# Mutating a minibinder against histidyl-tRNA synthetase

Target, histidyl-tRNA synthetase from Bacilli (possibly a single domain): MLALEEEGIELDIEENLDLFIVTMGDQADRYAVKLLNHLRHNGIKADKDYLQRKIKGQMKQADRLGAKFTIVIGDQELENNKIDVKNMTTGESETIELDALVEYFKK

Starting binder, 85 residues: SSLRERALDYAAYLMRNFFDDEEYRFLVEEYGLEGFILASFGPGFDEVARRFRERFGESDAEILRMLRDIVRKDPLLREFAREYQ

Modelled complex:
Amino acid sequence: MLALEEEGIELDIEENLDLFIVTMGDQADRYAVKLLNHLRHNGIKADKDYLQRKIKGQMKQADRLGAKFTIVIGDQELENNKIDVKNMTTGESETIELDALVEYFKK
Amino acid sequence: SSLRERALDYAAYLMRNFFDDEEYRFLVEEYGLEGFILASFGPGFDEVARRFRERFGESDAEILRMLRDIVRKDPLLREFAREYQ
Repeated sequence: MLALEEEGIELDIEENLDLFIVTMGDQADRYAVKLLNHLRHNGIKADKDYLQRKIKGQMKQADRLGAKFTIVIGDQELENNKIDVKNMTTGESETIELDALVEYFKK
Repeated sequence: SSLRERALDYAAYLMRNFFDDEEYRFLVEEYGLEGFILASFGPGFDEVARRFRERFGESDAEILRMLRDIVRKDPLLREFAREYQ
């Protein structure tokens, strides 16, 4: 059975992302680079868009990568230190403080 | 600047960050910035979403619902809807 071998050999990975970071605006995009590094150091499988796509394009990328959760960061989220964490399976969201993301995923 | 001017500017900002020029133009030409904000707070959104889905597909309609959710939570846009509906 070659299908399992091909997946196992080519993809030596746990394939679904925990979190995809969607950004709106240059300030949020720069912040998201630092946030991504922090999340990854804490074992959270996160990613973000690197091509400054519109929200529509970023959400399609999150979907293609199988992200379990998404967040959207814009100027307001940075200013207020709050974000909605959206569960991509249920569609439900929870508002948390931006600096509580690691704790959210460790629950 | 007035409540109206700030609300319309912010809605335009959100729409431009969400969609390509084609979707942005469709929403603005069909409903206007004011019409879109007001629809987001009432039952009129169902018709907006239906026409958007017919034109651009279900995937894009899901993105429109995300935008609506953000609009509904924004303090400035909530204040506008309360005053101008």

The site on the target combined a hydrophobic patch (Met24, Ile55, Met59) with lysines (Lys54, Lys56, Lys60) and acidic or polar residues (Asp75, Gln76, Glu77, Asp84). The binder faced it mainly with helix 1, the following loop and helix 5. Nothing was measured: all structures and outcomes here are computational predictions. Each mutant was made from, and compared with, the current lead, meaning the best design up to that point.

## 1. Ser59Thr

Binder Ser59, in helix 5, only grazed target Lys60. With threonine there, computed binding fell sharply. The mutant could not be placed on the target with confidence, and so faint an original contact does not explain why.

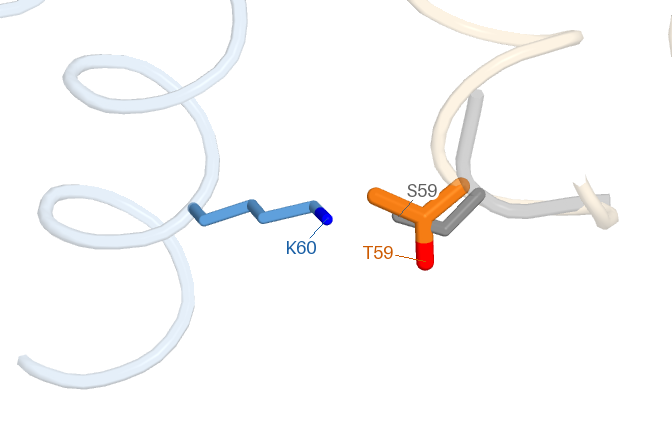
Ser59Thr overlaid on the earlier pose near target Lys60, with the old side chain gray, the new one orange and target residues blue. Here and below, any dashes link polar atoms that lie close in one sampled model; the text follows the consensus of the predictions, so the two can differ.

## 2. Ile70Arg

Ile70, also in helix 5, had no consistent contact with the target. The mutant was predicted to bind much more tightly and became the current lead. Arg70 lay against target Met24 and formed a salt bridge with target Glu77. Its long, positively charged side chain probably reached partners that isoleucine could not.

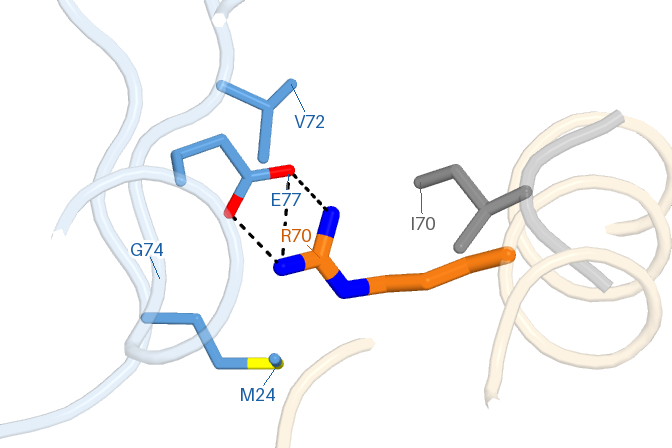
Ile70Arg with target Met24, Val72, Gly74 and Glu77.

## 3. Asp74Glu

Asp74, in the loop after helix 5, hydrogen-bonded to target Gln76. Lengthening it left computed binding essentially unchanged, and the lead stayed as it was. Glu74 kept the hydrogen bond and added some packing against the same glutamine, apparently to little benefit.

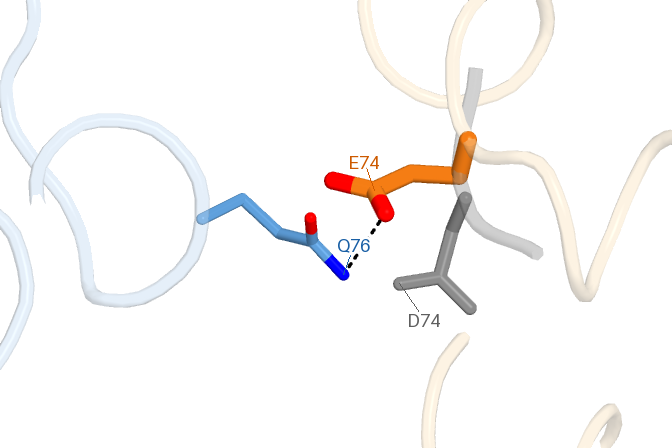
Asp74Glu beside target Gln76.

## 4. Leu14Tyr + Asn17Asp

Both helix 1 residues rested on target Met24, and Asn17 also made a backbone-to-backbone hydrogen bond with target Ile55. The pair was predicted to destabilize the complex severely and was dropped. The new residues kept those contacts, but binder Tyr13 left target Met24 and binder Asp74 lost its hydrogen bond. Either extra bulk or a charge beside the hydrophobic patch could have been responsible.

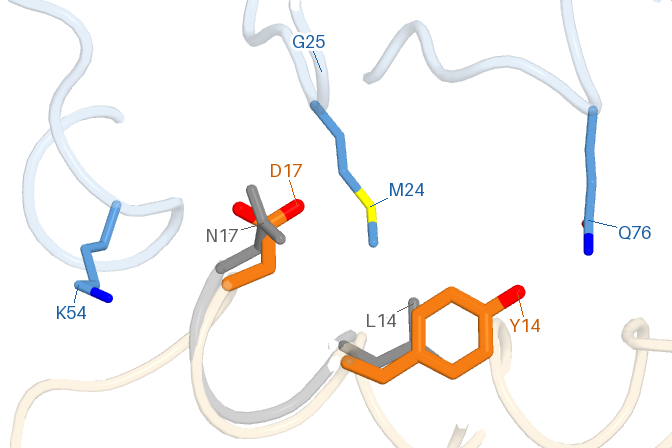
Leu14Tyr + Asn17Asp with target Met24, Gly25, Lys54 and Gln76.

## 5. Glu23Asp + Ser59Glu

Glu23, in helix 2, formed a salt bridge with target Lys56, while Ser59 had no stable partner. Computed binding went up, and this mutant took over as the current lead. Asp23 kept the bridge, and binder Asp60 gained one with target Lys60, although Glu59 sat near the like-charged target Asp63. Better pairing with the lysines may have outweighed that repulsion, but neither mutation was tested alone.

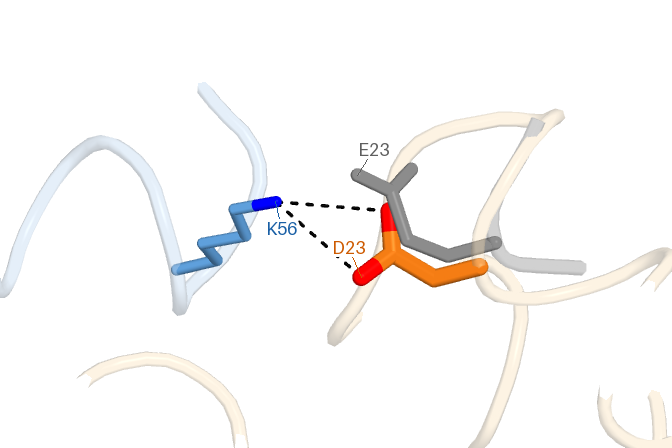
Glu23Asp beside target Lys56.

## 6. Phe19Thr + Asp60Glu

Phe19, in the loop after helix 1, and Asp60, in helix 5, both lay against target Lys56. Asp60 also made salt bridges to that lysine and to target Lys60. Predicted binding was far weaker, so the lead was retained.

Thr19 traded its packing for a backbone hydrogen bond to target Lys54, which also paired with binder Asp21. Glu60 held target Lys56 but lost Lys60. Removing the aromatic ring from the lysine's hydrocarbon stem may have hurt, as may the lost bridge.

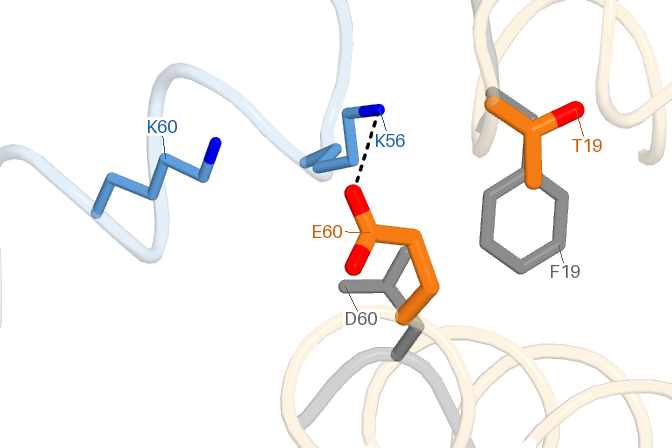
Phe19Thr + Asp60Glu with target Lys56 and Lys60.

## 7. Glu62Arg

Glu62, in helix 5, was paired with target Lys86. Reversing its charge made no appreciable difference to computed binding, and the mutation was not kept. Arg62 found no lasting partner, and the bridge from binder Asp60 to target Lys60 also disappeared, suggesting that neither salt bridge contributed much.

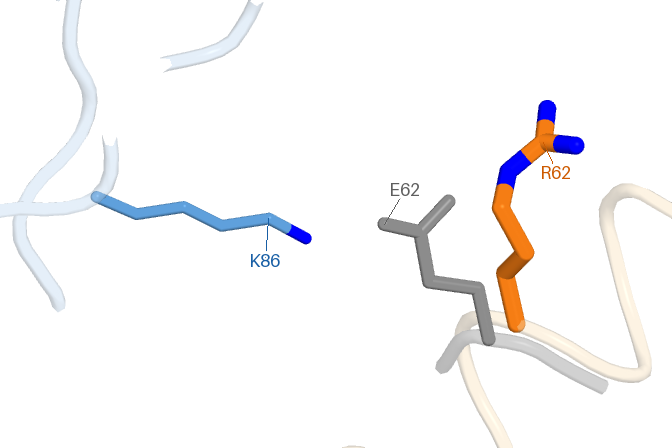
Glu62Arg beside target Lys86.

## 8. Phe19Trp + Ile63Met

Phe19 leaned on target Lys56, and Ile63, in helix 5, on target Lys56 and Met59. Computed binding went down, and the pair was set aside. Both replacements preserved the packing and Met63 also reached target Ile55, while binder Asp60 lost target Lys60. The original shapes may simply have fitted better, though the contacts offer no clear explanation.

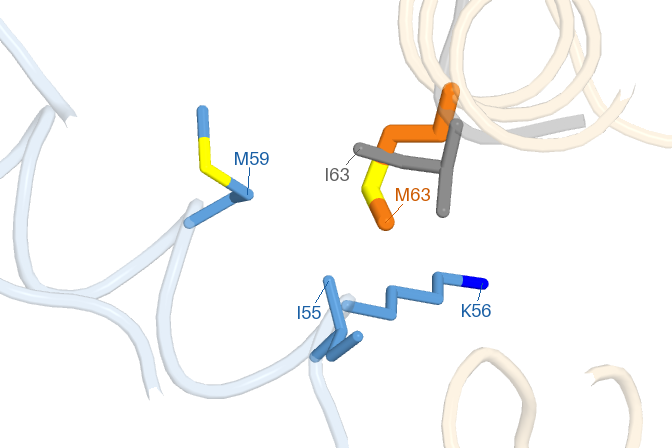
Ile63Met with target Ile55, Lys56 and Met59.

## 9. Asn17Tyr

Asn17 touched target Met24 and bonded through its backbone to target Ile55. Tyrosine was predicted to destabilize the complex greatly and was not adopted. It kept both contacts and extended to target Gly25, but neighboring binder Phe18 lost a contact with target Met24. The ring may have disturbed the close fit at the end of helix 1.

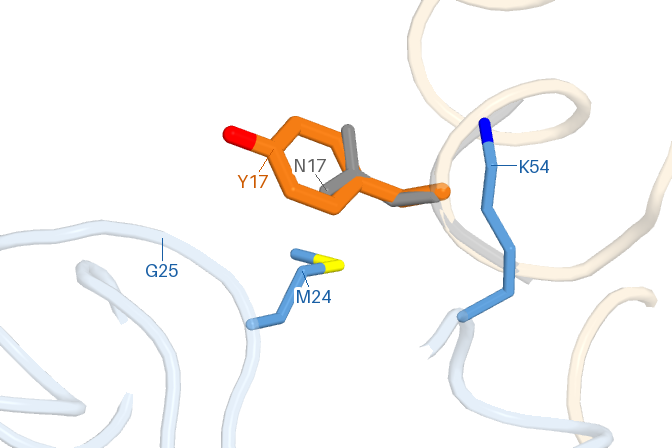
Asn17Tyr with target Met24, Gly25 and Lys54.

## 10. Tyr10Arg + Asp74Glu

Tyr10, in helix 1, by now only brushed target Gln76, to which Asp74 was hydrogen-bonded. The mutant was predicted to bind more tightly and became the current lead.

Arg10 formed a salt bridge with target Asp75, as did binder Arg70, which moved off target Met24. Glu74 lay against target Gln76, close to the like charge of Asp75. Since Asp74Glu alone had been neutral on an earlier lead, Arg10 was the likelier source of the gain.

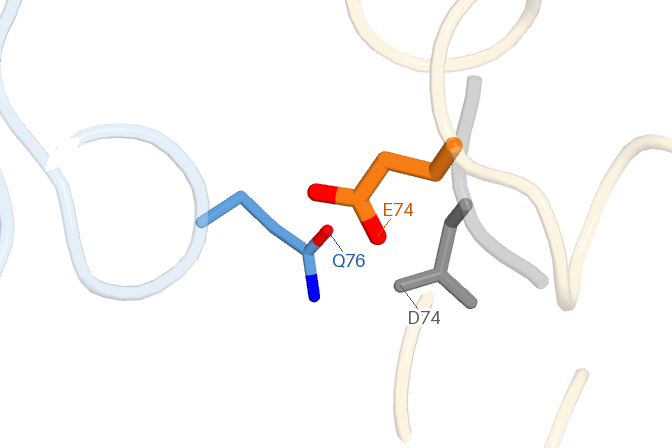
Asp74Glu beside target Gln76.

## 11. Arg70Ala

Arg70 bridged target Asp75 and Glu77. Cutting it back lowered computed binding, so arginine stayed. Ala70 made no persistent contact, and although binder Lys73 picked up target Glu77, that apparently could not replace the double salt bridge.

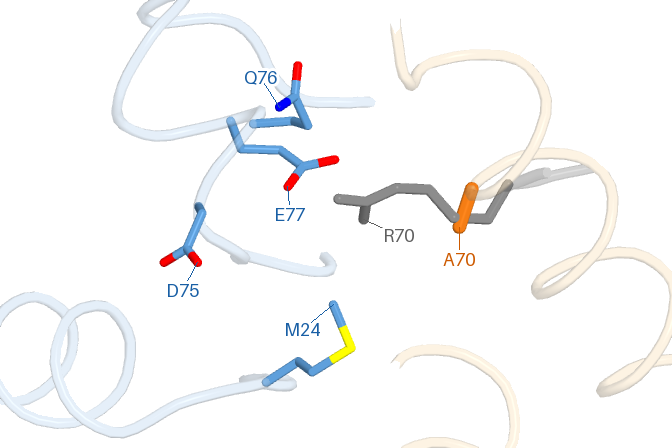
Arg70Ala with target Met24, Asp75, Gln76 and Glu77.

## 12. Asn17Ser + Phe19His

Asn17 contacted target Met24 and Ile55, and Phe19 covered target Lys56. The prediction was for weaker binding, and the lead stood. Ser17 preserved the asparagine's contacts, whereas His19 left target Lys56 and barely reached Lys54. A new bridge from binder Asp20 to target Lys56 seemingly failed to offset the lost packing, though serine may also have contributed to the decline.

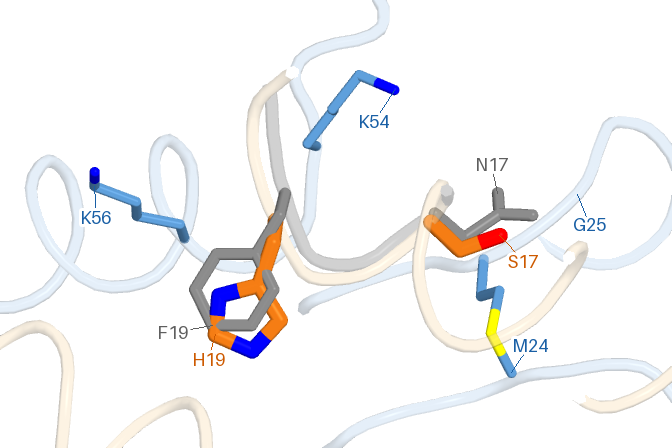
Asn17Ser + Phe19His with target Met24, Gly25, Lys54 and Lys56.

## 13. Arg10Lys + Ile63Trp

Arg10 paired with target Asp75, and Ile63 sat against target Lys56 and Met59. Computed binding dropped steeply, and both mutations were discarded. Lys10 held no partner, and binder Arg70 also lost target Asp75. Trp63 kept the isoleucine's contacts, but binder Met66 came off target Met59. Lysine's shorter reach, tryptophan's bulk or both could account for the loss.

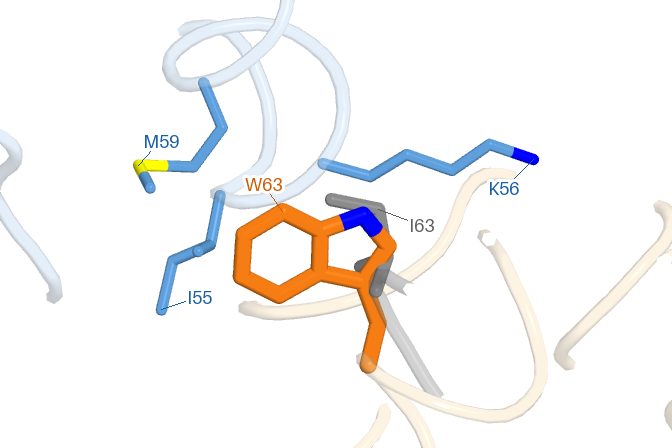
Ile63Trp with target Ile55, Lys56 and Met59.

## 14. Asp20Phe

Loop residue Asp20 made only glancing contact with target Lys54 and Lys56. This mutant was predicted to bind much more weakly and went no further. Phe20 packed against both lysines, but it removed a negative charge from beside them, and that attraction may have mattered even without a steady salt bridge.

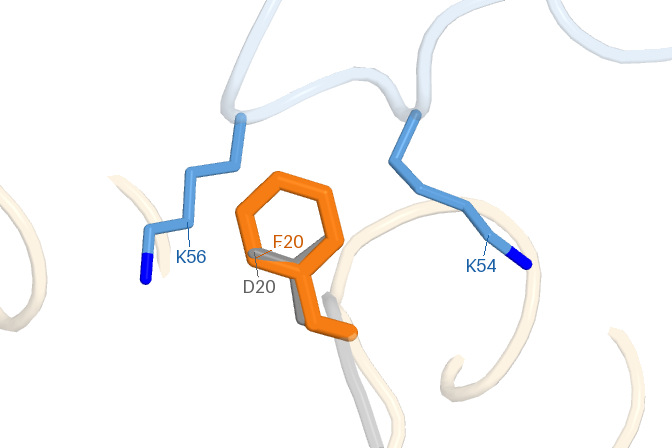
Asp20Phe with target Lys54 and Lys56.

## 15. Phe19Leu + Lys73Asp

Phe19 rested on target Lys56, while Lys73, in helix 5, paired with target Asp84. Together the mutations were predicted to destabilize the complex, leaving the lead in place.

Leu19 exchanged the packing for a backbone hydrogen bond to target Lys54, and Asp73 merely skimmed target Gln76. Binder Asp20 and Asp21 gained bridges to the target's lysines as binder Asp23 lost its own. Losing the ring and placing an acid near an acidic surface were both plausible costs.

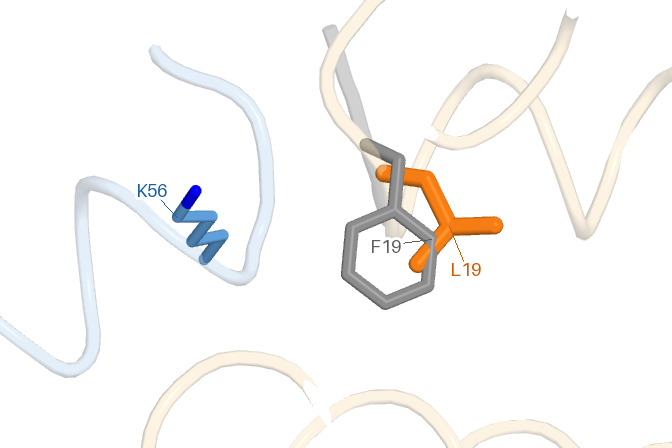
Phe19Leu beside target Lys56.

## 16. Asn17Tyr + Phe19Tyr

Asn17 again started against target Met24 and Ile55, and Phe19 against target Lys56. Computed binding fell heavily, and neither mutation was carried forward. The old contacts survived, and Tyr17 even added a hydrogen bond to the backbone of target Gly25. Asn17Tyr alone had caused a similar fall on an earlier lead, making it the main suspect.

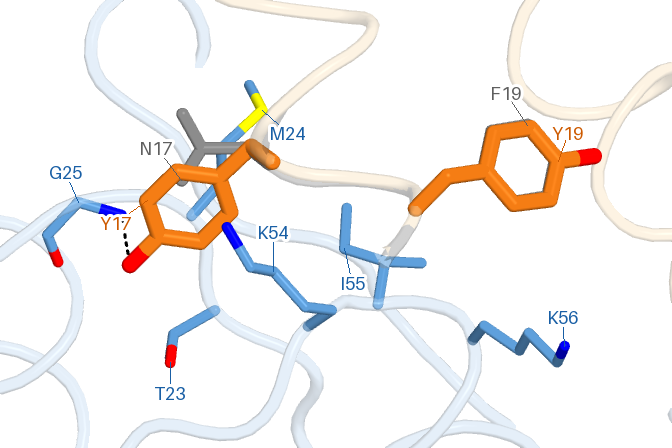
Asn17Tyr + Phe19Tyr with target Met24, Gly25, Lys54, Ile55 and Lys56.

## 17. Met66Trp

Met66, in helix 5, lay against target Met59. Tryptophan was predicted to weaken binding substantially, so methionine remained. Trp66 touched more of the target, adding Ile55 and Val72, but its rigid ring probably fitted this hydrophobic surface less well than a slim, flexible chain.

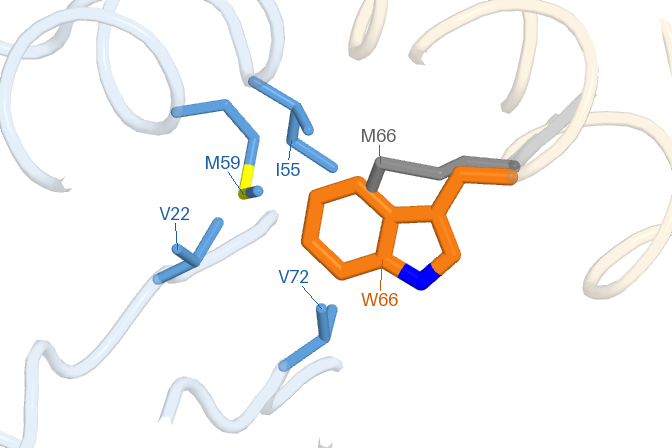
Met66Trp with target Val22, Ile55, Met59 and Val72.

## 18. Asp20Pro + Arg70Val

Asp20 hovered near target Lys54 and Lys56, and Arg70 held target Asp75 and Glu77. Computed binding went down markedly, and the lead was kept.

The binder shifted on the target, leaving Pro20 without a regular contact and Val70 against target Tyr50. Binder Arg10 lost target Asp75, and binder Tyr13 lost target Met24. Removing charges from two sides of the interface, perhaps along with proline's constraint on the loop, likely unseated the binder.

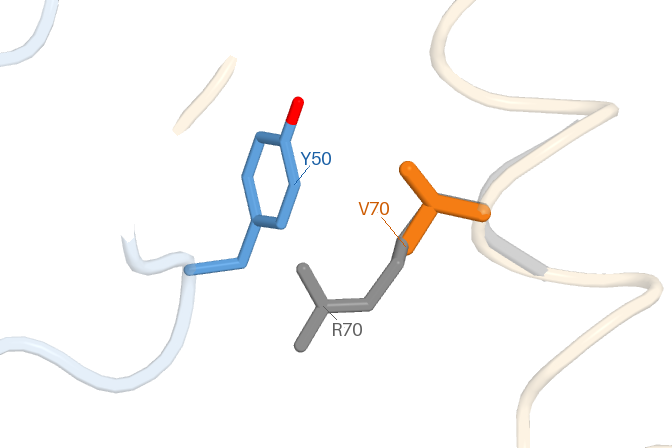
Arg70Val near target Tyr50, with the previous binder overlaid on the new pose.

## The resulting design

The best design was mutant 10, carrying Tyr10Arg + Glu23Asp + Ser59Glu + Ile70Arg + Asp74Glu. It was predicted to bind much more tightly than the starting binder, with a confidently modelled interface.

Final binder: SSLRERALDRAAYLMRNFFDDEDYRFLVEEYGLEGFILASFGPGFDEVARRFRERFGEEDAEILRMLRDRVRKEPLLREFAREYQ

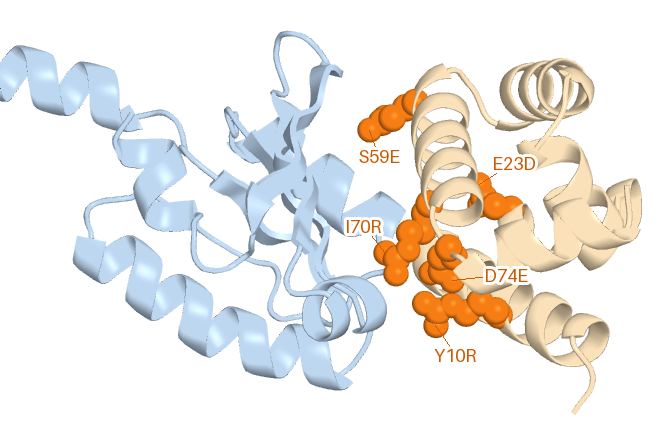
The final complex, with the target pale blue, the binder pale orange and side chains that differ from the start as orange spheres.

## What this target wants from a binder

The predictions favor positive charge facing the target's acidic residues. The clearest case is binder Arg70, which reaches target Asp75 and Glu77, supported by binder Arg10 at target Asp75 and Lys73 at target Asp84. Around target Lys56 they favor acids at binder positions 20, 23 and 60. Phenylalanine at binder position 19 also looks worth keeping, although it was only ever replaced alongside another mutation.

The hydrophobic center appears to suit the side chains it began with: binder Tyr13, Leu14 and Asn17 on target Met24, Phe18 on target Ile55, and Ile63 and Met66 on target Met59. Backbone hydrogen bonds from binder residues 16 to 18 to target residues 54 to 56 hold the end of helix 1 in place.

The predictions argue against large aromatic rings at binder positions 17, 20 and 66, and less certainly at 14 and 63. They also disfavor small, uncharged residues at position 70 and, for unclear reasons, threonine at 59. Extra contacts from a bulkier side chain were a poor guide to computed binding, whereas the one gain traced to a single mutation came from placing a charge within reach of its opposite.